Binder design against an ATP synthase delta/epsilon subunit domain

A phenylalanine, set between an asparagine and an isoleucine on a strand open to backbone pairing, marked this site. The target was the ATP synthase F1 complex delta/epsilon subunit N-terminal domain-containing protein from the Microgenomates group, and the binder was a 78-residue minibinder. All structures and changes in binding were computed, not measured.

Target sequence: MNMTDELLTVEISSPDKQIWHGTAESVSSENSAGVFDILPFHANFITIIEDKPIKIKTLDKTEEFKFANSILYVSLNKVLIYTL

Starting binder: SIKERKKYLIKKLIKKRKEFSKKYGLPENYLLVDNNDLIGSKIENGIVIPDPDIEFSEEAIKDFKEIIKVLEELIALS

Here is the predicted structure of the unmutated complex.
Amino acid sequence: MNMTDELLTVEISSPDKQIWHGTAESVSSENSAGVFDILPFHANFITIIEDKPIKIKTLDKTEEFKFANSILYVSLNKVLIYTL
Amino acid sequence: SIKERKKYLIKKLIKKRKEFSKKYGLPENYLLVDNNDLIGSKIENGIVIPDPDIEFSEEAIKDFKEIIKVLEELIALS
């Protein structure tokens, strides 16, 4: 039922490679302030994710990743995640 | 190499972002306005929303713009 709105474009990468790329209904994770969800039209946002799951809910399934350290950045319906 | 530059920038970005929170005694809860300004934020029911109780000095805004410059270079290489 997401036929009326844009989806997020999500990219997870390390210096070596693109780890994941696709579209999603939401991205969820946790930082020092708590658990959060990123939906389309989210305001610009940058945070650090340390040893917490990053959940990417696509139209078909939920993908899950966990990294020791990553930067998560949101702008213009794009979610960019950089890890080492 | 581009790989080594990306690795350097990611490490620098993580370090600067952590130092920012520590220096200003802030959690990692703030929004960006066009990457040129900061708005305090908090998490309520899993949603990041504005927090008017958080104020940023000119020094904090300047330091954060340095973080954004590092991010922008990383994006350009990616």

That phenylalanine was target F45. The binder's first strand ran alongside it, the first helix reached from target P15 to I48, and the second helix covered target I46, Y73 and Y82. Each round applied swaps to the best design so far, called the reference, which began as the starting binder. Swaps always name binder residues.

Round 1. K18S/I43V/F64H/I75L changed four contact residues. K18 had formed a salt bridge with target E50, I43 had covered target A33 through F36, F64 had touched target I46, and I75 had met target Y73, L80 and Y82. Put simply, the binder was predicted to stick about as before, so the reference stayed. The salt bridge and the I46 contact disappeared, V43 kept only F36, and L75 kept both tyrosines. The lost contacts appeared dispensable in this combination.

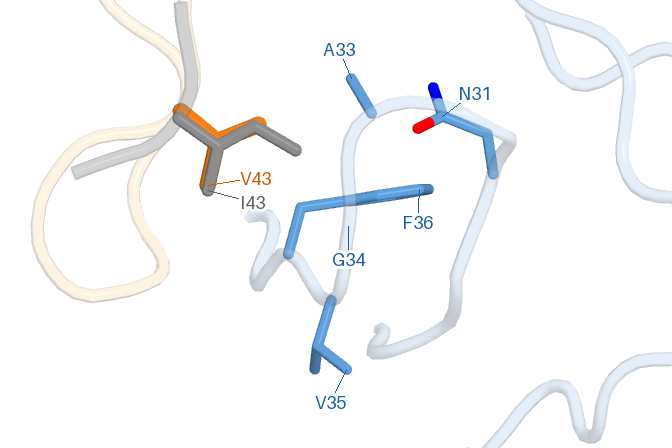
I43V beside target A33 through F36, with the old side chain gray, the new one orange and target residues blue. The close-ups each come from a single predicted structure, whose polar contacts are dashed; the description keeps to bonds found in a majority of the models.

Round 2. R17M/V33F replaced a first-helix arginine that had touched target I48 and a first-strand valine with no steady contact. According to the model, the pair likely enhanced binding greatly, and it became the reference. M17 spread across target I46, T47 and I48. F33 made a backbone hydrogen bond with target N44 and lay against F45 and Y73. Both plausibly covered more nonpolar surface, though their shares could not be separated.

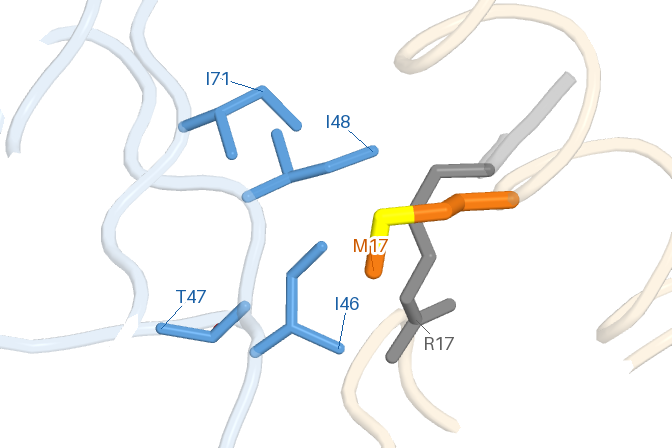
R17M near target I46, T47, I48 and I71.

Round 3. L32Y/N45D altered a strand leucine resting on target A43 and F45 and a loop asparagine with no steady contact. The predicted call was reduced binding, and both swaps were dropped. Y32 touched the same two residues and D45 stayed clear of the target, so the contacts offered little explanation.

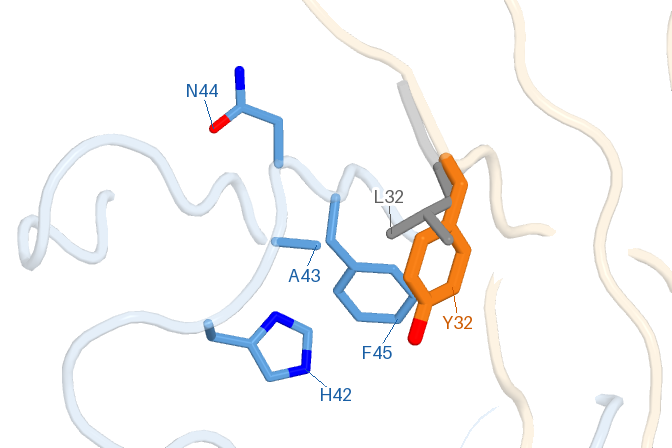
L32Y beside target H42, A43, N44 and F45.

Round 4. F33L/S78N changed the ring lying against target N44, F45 and Y73 and the terminal serine that grazed target Y82. Grafting them onto the reference loosened its predicted grip, so it stood. L33 kept the backbone bond to N44 but lost both aromatic neighbours, while N78 settled against Y82. In this arrangement of the strand, leucine may have lacked the ring's reach.

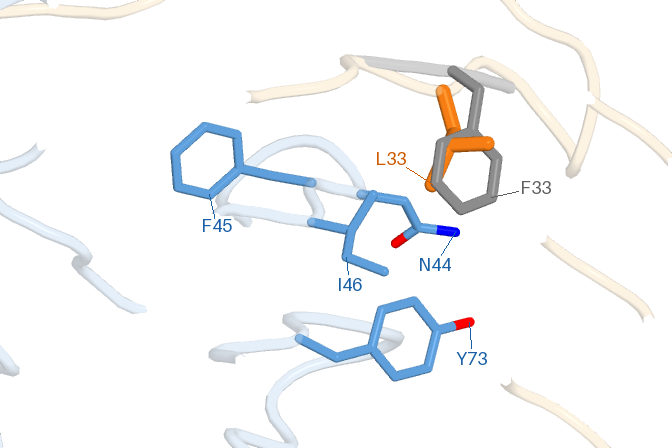
F33L near target N44, F45, I46 and Y73.

Round 5. N29E/Y30F/L32Y/I47R changed three first-strand residues and one on the fourth strand. N29 had paired with the backbone of target I48, Y30 had touched target A33, F45 and T47, L32 had touched target A43 and F45, and I47 had no steady partner. In short, the binder was predicted to stick more tightly, and it became the reference.

The strand's pairing shifted: binder E28, F30 and Y32 now made backbone bonds with target I48, I46 and N44 respectively. E29 hydrogen-bonded to target N31 and lay against F45, while R47 formed a salt bridge with target D37. The new register may have fitted better, but no single swap could claim the gain.

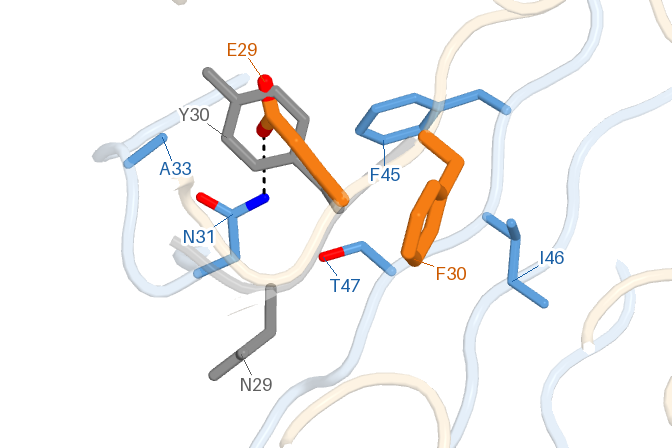
N29E/Y30F near target N31, A33, F45, I46 and T47, with the old binder laid onto the new pose.

Round 6. M17R/E29D replaced the methionine, now covering target I46, T47, I48 and I71, and the glutamate touching target N31 and F45. The model pointed to greatly diminished binding, and the pair was discarded. R17 reached only I48. D29 found hydrogen bonds to target S32 and T47 but left F45. Those polar contacts probably could not repay the lost nonpolar cover.

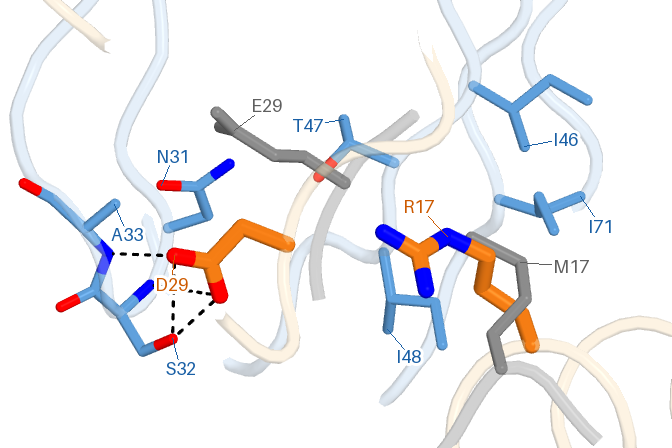
M17R/E29D among target N31, S32, I46, T47, I48 and I71.

Round 7. M17I/L71A changed the same methionine and a second-helix leucine touching target I46 and Y73. The prediction was essentially unchanged binding, and the reference was retained. I17 held I46 and I48, while A71 only brushed I46. Another aliphatic side chain seemed able to serve at position 17, and bulk at 71 looked optional.

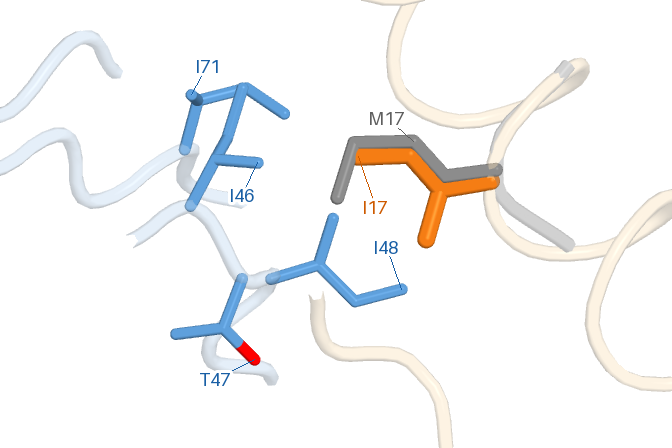
M17I near target I46, T47, I48 and I71.

Round 8. K6E/P27S/V48T/S78T altered residues that had touched, in order, target P15, A33, the F36 and F45 pair, and faintly Y82. Added to the reference, they sharply loosened its predicted grip and were rejected. E6 still met P15 and T78 gained a hydrogen bond to Y82, but S27 and T48 lost steady contact. Threonine is shaped like valine, so its hydroxyl may have been unwelcome beside two phenylalanines, although the other swaps could have contributed.

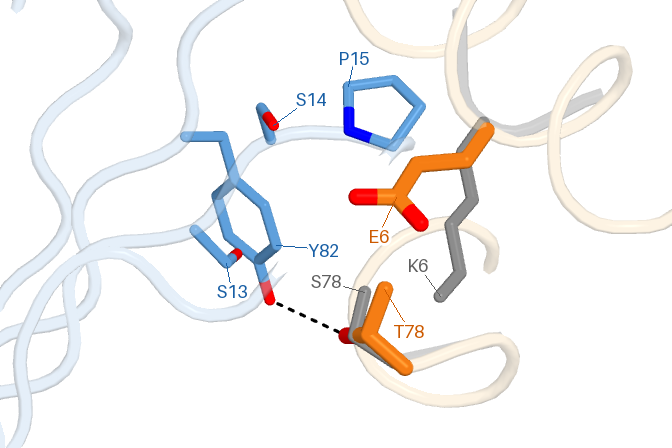
K6E/S78T near target S13, S14, P15 and Y82.

Round 9. K6E/I14A/M17Q/E28G changed three first-helix residues and one in the following loop. K6 had touched target P15, I14 target I71, and M17 the patch around target I46. E28 had bonded through its backbone to target S32, T47 and I48. Simply put, the binder was predicted to stick far less tightly, and nothing was kept. E6 stayed on P15, A14 barely reached the target, Q17 retained I46 and I48, and G28 lost the I48 pairing. Thinner, more polar cover and a more flexible loop were both plausible causes.

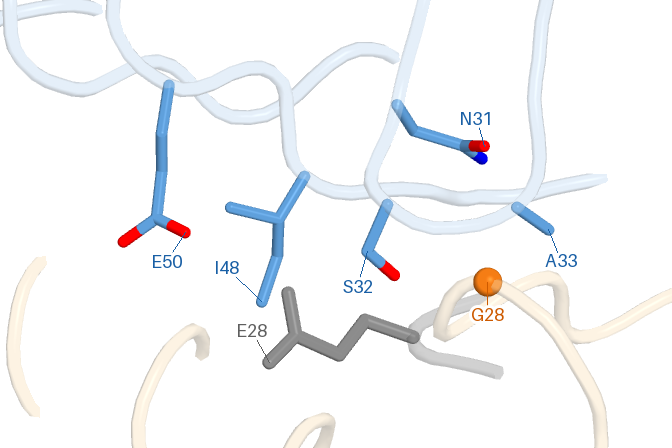
E28G near target N31, S32, A33, I48 and E50.

Round 10. K3S/I43S replaced a first-helix lysine salt-bridged to target D16 and the third-strand isoleucine covering target A33 through F36. By the model's account, binding likely fell steeply, so the reference stayed. S3 still hydrogen-bonded to D16, whereas S43 had no steady contact. Uncovering that nonpolar stretch seemed the likelier cost, since valine had held on to F36 in round 1.

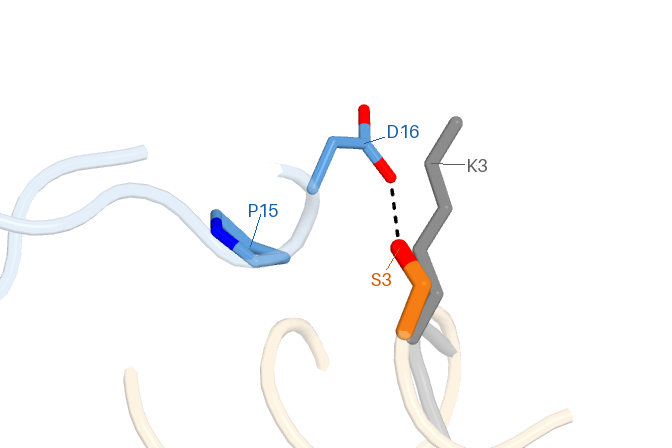
K3S beside target P15 and D16.

Round 11. Y32E/D34S changed the tyrosine paired with target N44 and a loop aspartate with no steady contact. The predicted verdict was reduced binding, and neither was adopted. E32 touched only target A43 and lost the backbone bond, while S34 remained off the target. Glutamate favors strands less than tyrosine does, which may have frayed this end of the pairing.

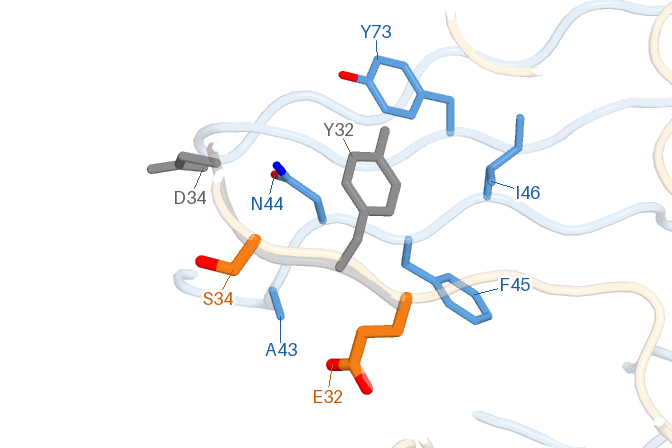
Y32E/D34S near target A43, N44, F45, I46 and Y73.

Round 12. K3E/Y32F/L38I/R47I altered the salt bridges to target D16 and D37, the tyrosine at target N44, and a second-strand leucine away from the interface. Grafted on, they left the predicted grip about the same, and the reference stood. F32 kept the N44 backbone bond and added target F45 and I46, while I38 stayed clear. Both salt bridges vanished and E3 sat near the like-charged D16. These charge pairs probably mattered little, unless F32 offset their loss.

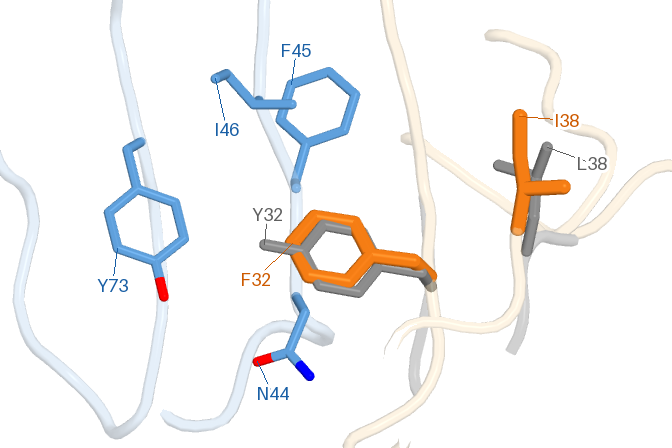
Y32F/L38I near target N44, F45, I46 and Y73.

Round 13. Y32F/F33L changed the tyrosine paired with target N44 and its neighbour, which by now only grazed that residue. Put plainly, the binder was predicted to stick much as before, so neither swap was carried forward. F32 preserved the pairing and touched target F45, and L33 made a backbone hydrogen bond to N44. The contrast with round 4 suggested that the ring at 33 had less to offer once the strand had shifted.

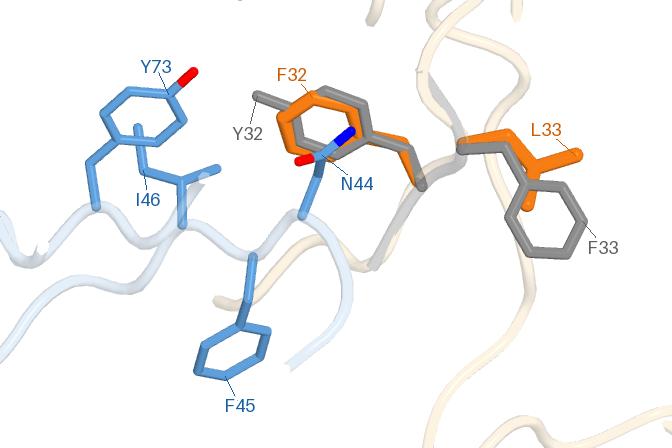
Y32F/F33L near target N44, F45, I46 and Y73.

Round 14. M17Y/P27V replaced the methionine on target I46, T47, I48 and I71 and the loop proline against target A33. The model indicated that binding likely diminished, and the pair was set aside. Y17 kept all but I71, V27 had no steady contact, and binder E28 lost its bond to target S32. Proline's rigidity may have been holding the loop in place, or the tyrosine may have fitted awkwardly.

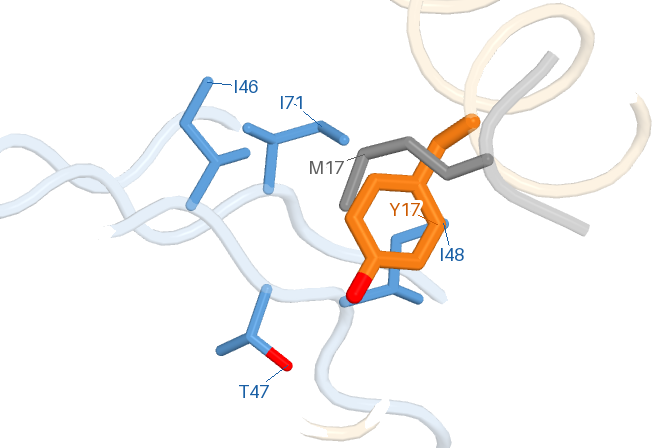
M17Y near target I46, T47, I48 and I71.

Round 15. I43L/L71M changed the residues covering target A33 through F36 and target I46 and Y73. The predicted call was a large reduction in binding, and the reference remained. M71 extended to target I71 and Y82, but L43 merely skimmed A33, and binder E28 lost its bonds to target S32 and T47. Alongside the valine and serine results, this suggested that position 43 needed a beta-branched hydrophobic residue, though crowding by M71 was also possible.

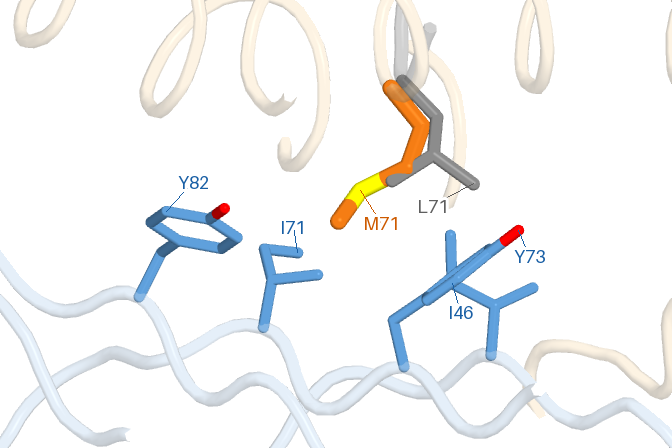
L71M among target I46, I71, Y73 and Y82.

Round 16. K7E/P27R/E28G/R47V altered residues that had met, in order, target P15, A33, the backbone-bonded trio of S32, T47 and I48, and D37. Placing them on the reference greatly loosened its predicted grip, so they were dropped. E7 stayed on P15 and R27 bonded to S32, but G28 barely reached the target strand and V47 lost contact. Since round 12 had tolerated losing R47, the disturbed loop was the stronger suspect.

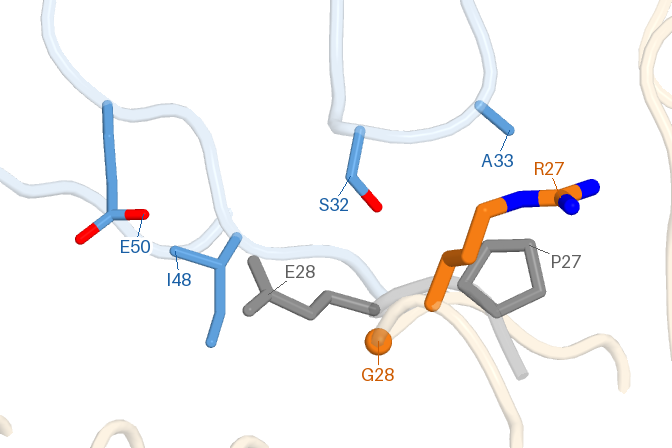
P27R/E28G near target S32, A33, I48 and E50.

Round 17. M17Y/E29S replaced the methionine on the patch around target I46 and the glutamate touching target N31 and F45. In plain terms, the binder was predicted to stick much less tightly, and the reference held. Y17 again missed target I71, S29 only grazed T47, and binder E28 lost its pairing with I48. The drop exceeded that of round 14, which shared M17Y, hinting that position 29 needed glutamate's length.

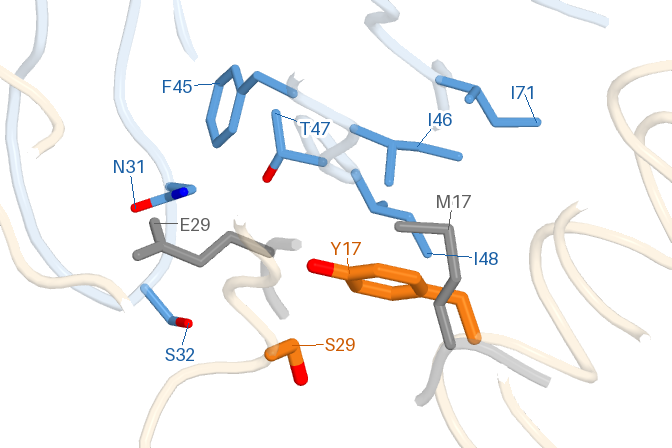
M17Y/E29S among target N31, F45, I46, T47, I48 and I71.

Round 18. L31M/G46S/R47Q/I75F changed residues that had met, in order, target A43 and F45, the backbone of D37, its side chain, and Y73. From what the model showed, binding was likely about unchanged, and the reference stayed. M31 made only faint contact, S46 kept the backbone bond, Q47 lost the salt bridge, and F75 added target L80 and Y82. Small gains and losses may have cancelled.

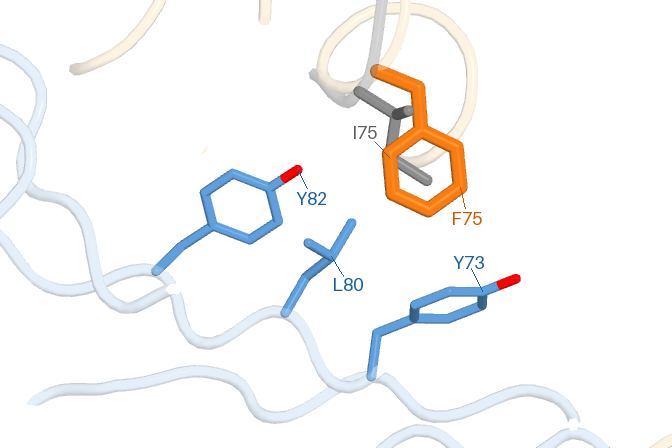
I75F beside target Y73, L80 and Y82.

The best design was the one from round 5, carrying R17M/N29E/Y30F/L32Y/V33F/I47R. It was predicted to bind far better than the start, with a confidently modelled interface.

Final binder: SIKERKKYLIKKLIKKMKEFSKKYGLPEEFLYFDNNDLIGSKIENGRVIPDPDIEFSEEAIKDFKEIIKVLEELIALS

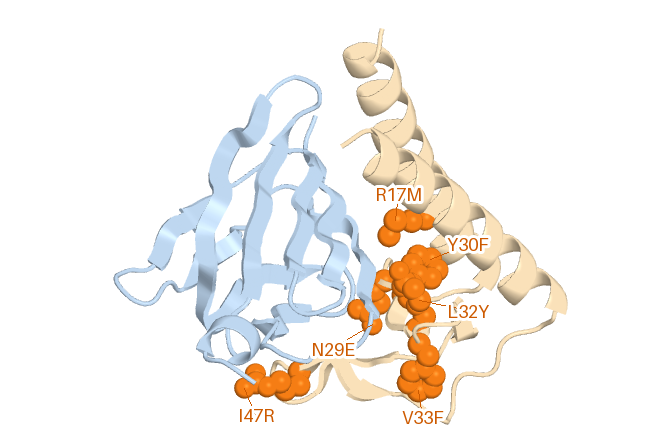
The whole final complex, with the target pale blue, the binder pale orange and side chains that differ from the start as orange spheres.

Because every round combined swaps, the preferences at individual positions remained inferences. The predictions favored backbone pairing from binder positions 28, 30 and 32 to target I48, I46 and N44, with an aromatic residue at 32 and proline at 27 leading in. They favored methionine or isoleucine at binder 17 over target I46 and I48, isoleucine or valine at 43 against target F36, valine at 48 beside target F36 and F45, and glutamate at 29 reaching target N31 and F45. The salt bridges to target D16, D37 and E50 looked negotiable, as did the side chains at binder 71 and 75 in most combinations. The changes to avoid, on these predictions, were arginine, glutamine or tyrosine at 17, loss of proline at 27, glycine at 28, shorter residues at 29, glutamate at 32, serine or leucine at 43, and threonine at 48.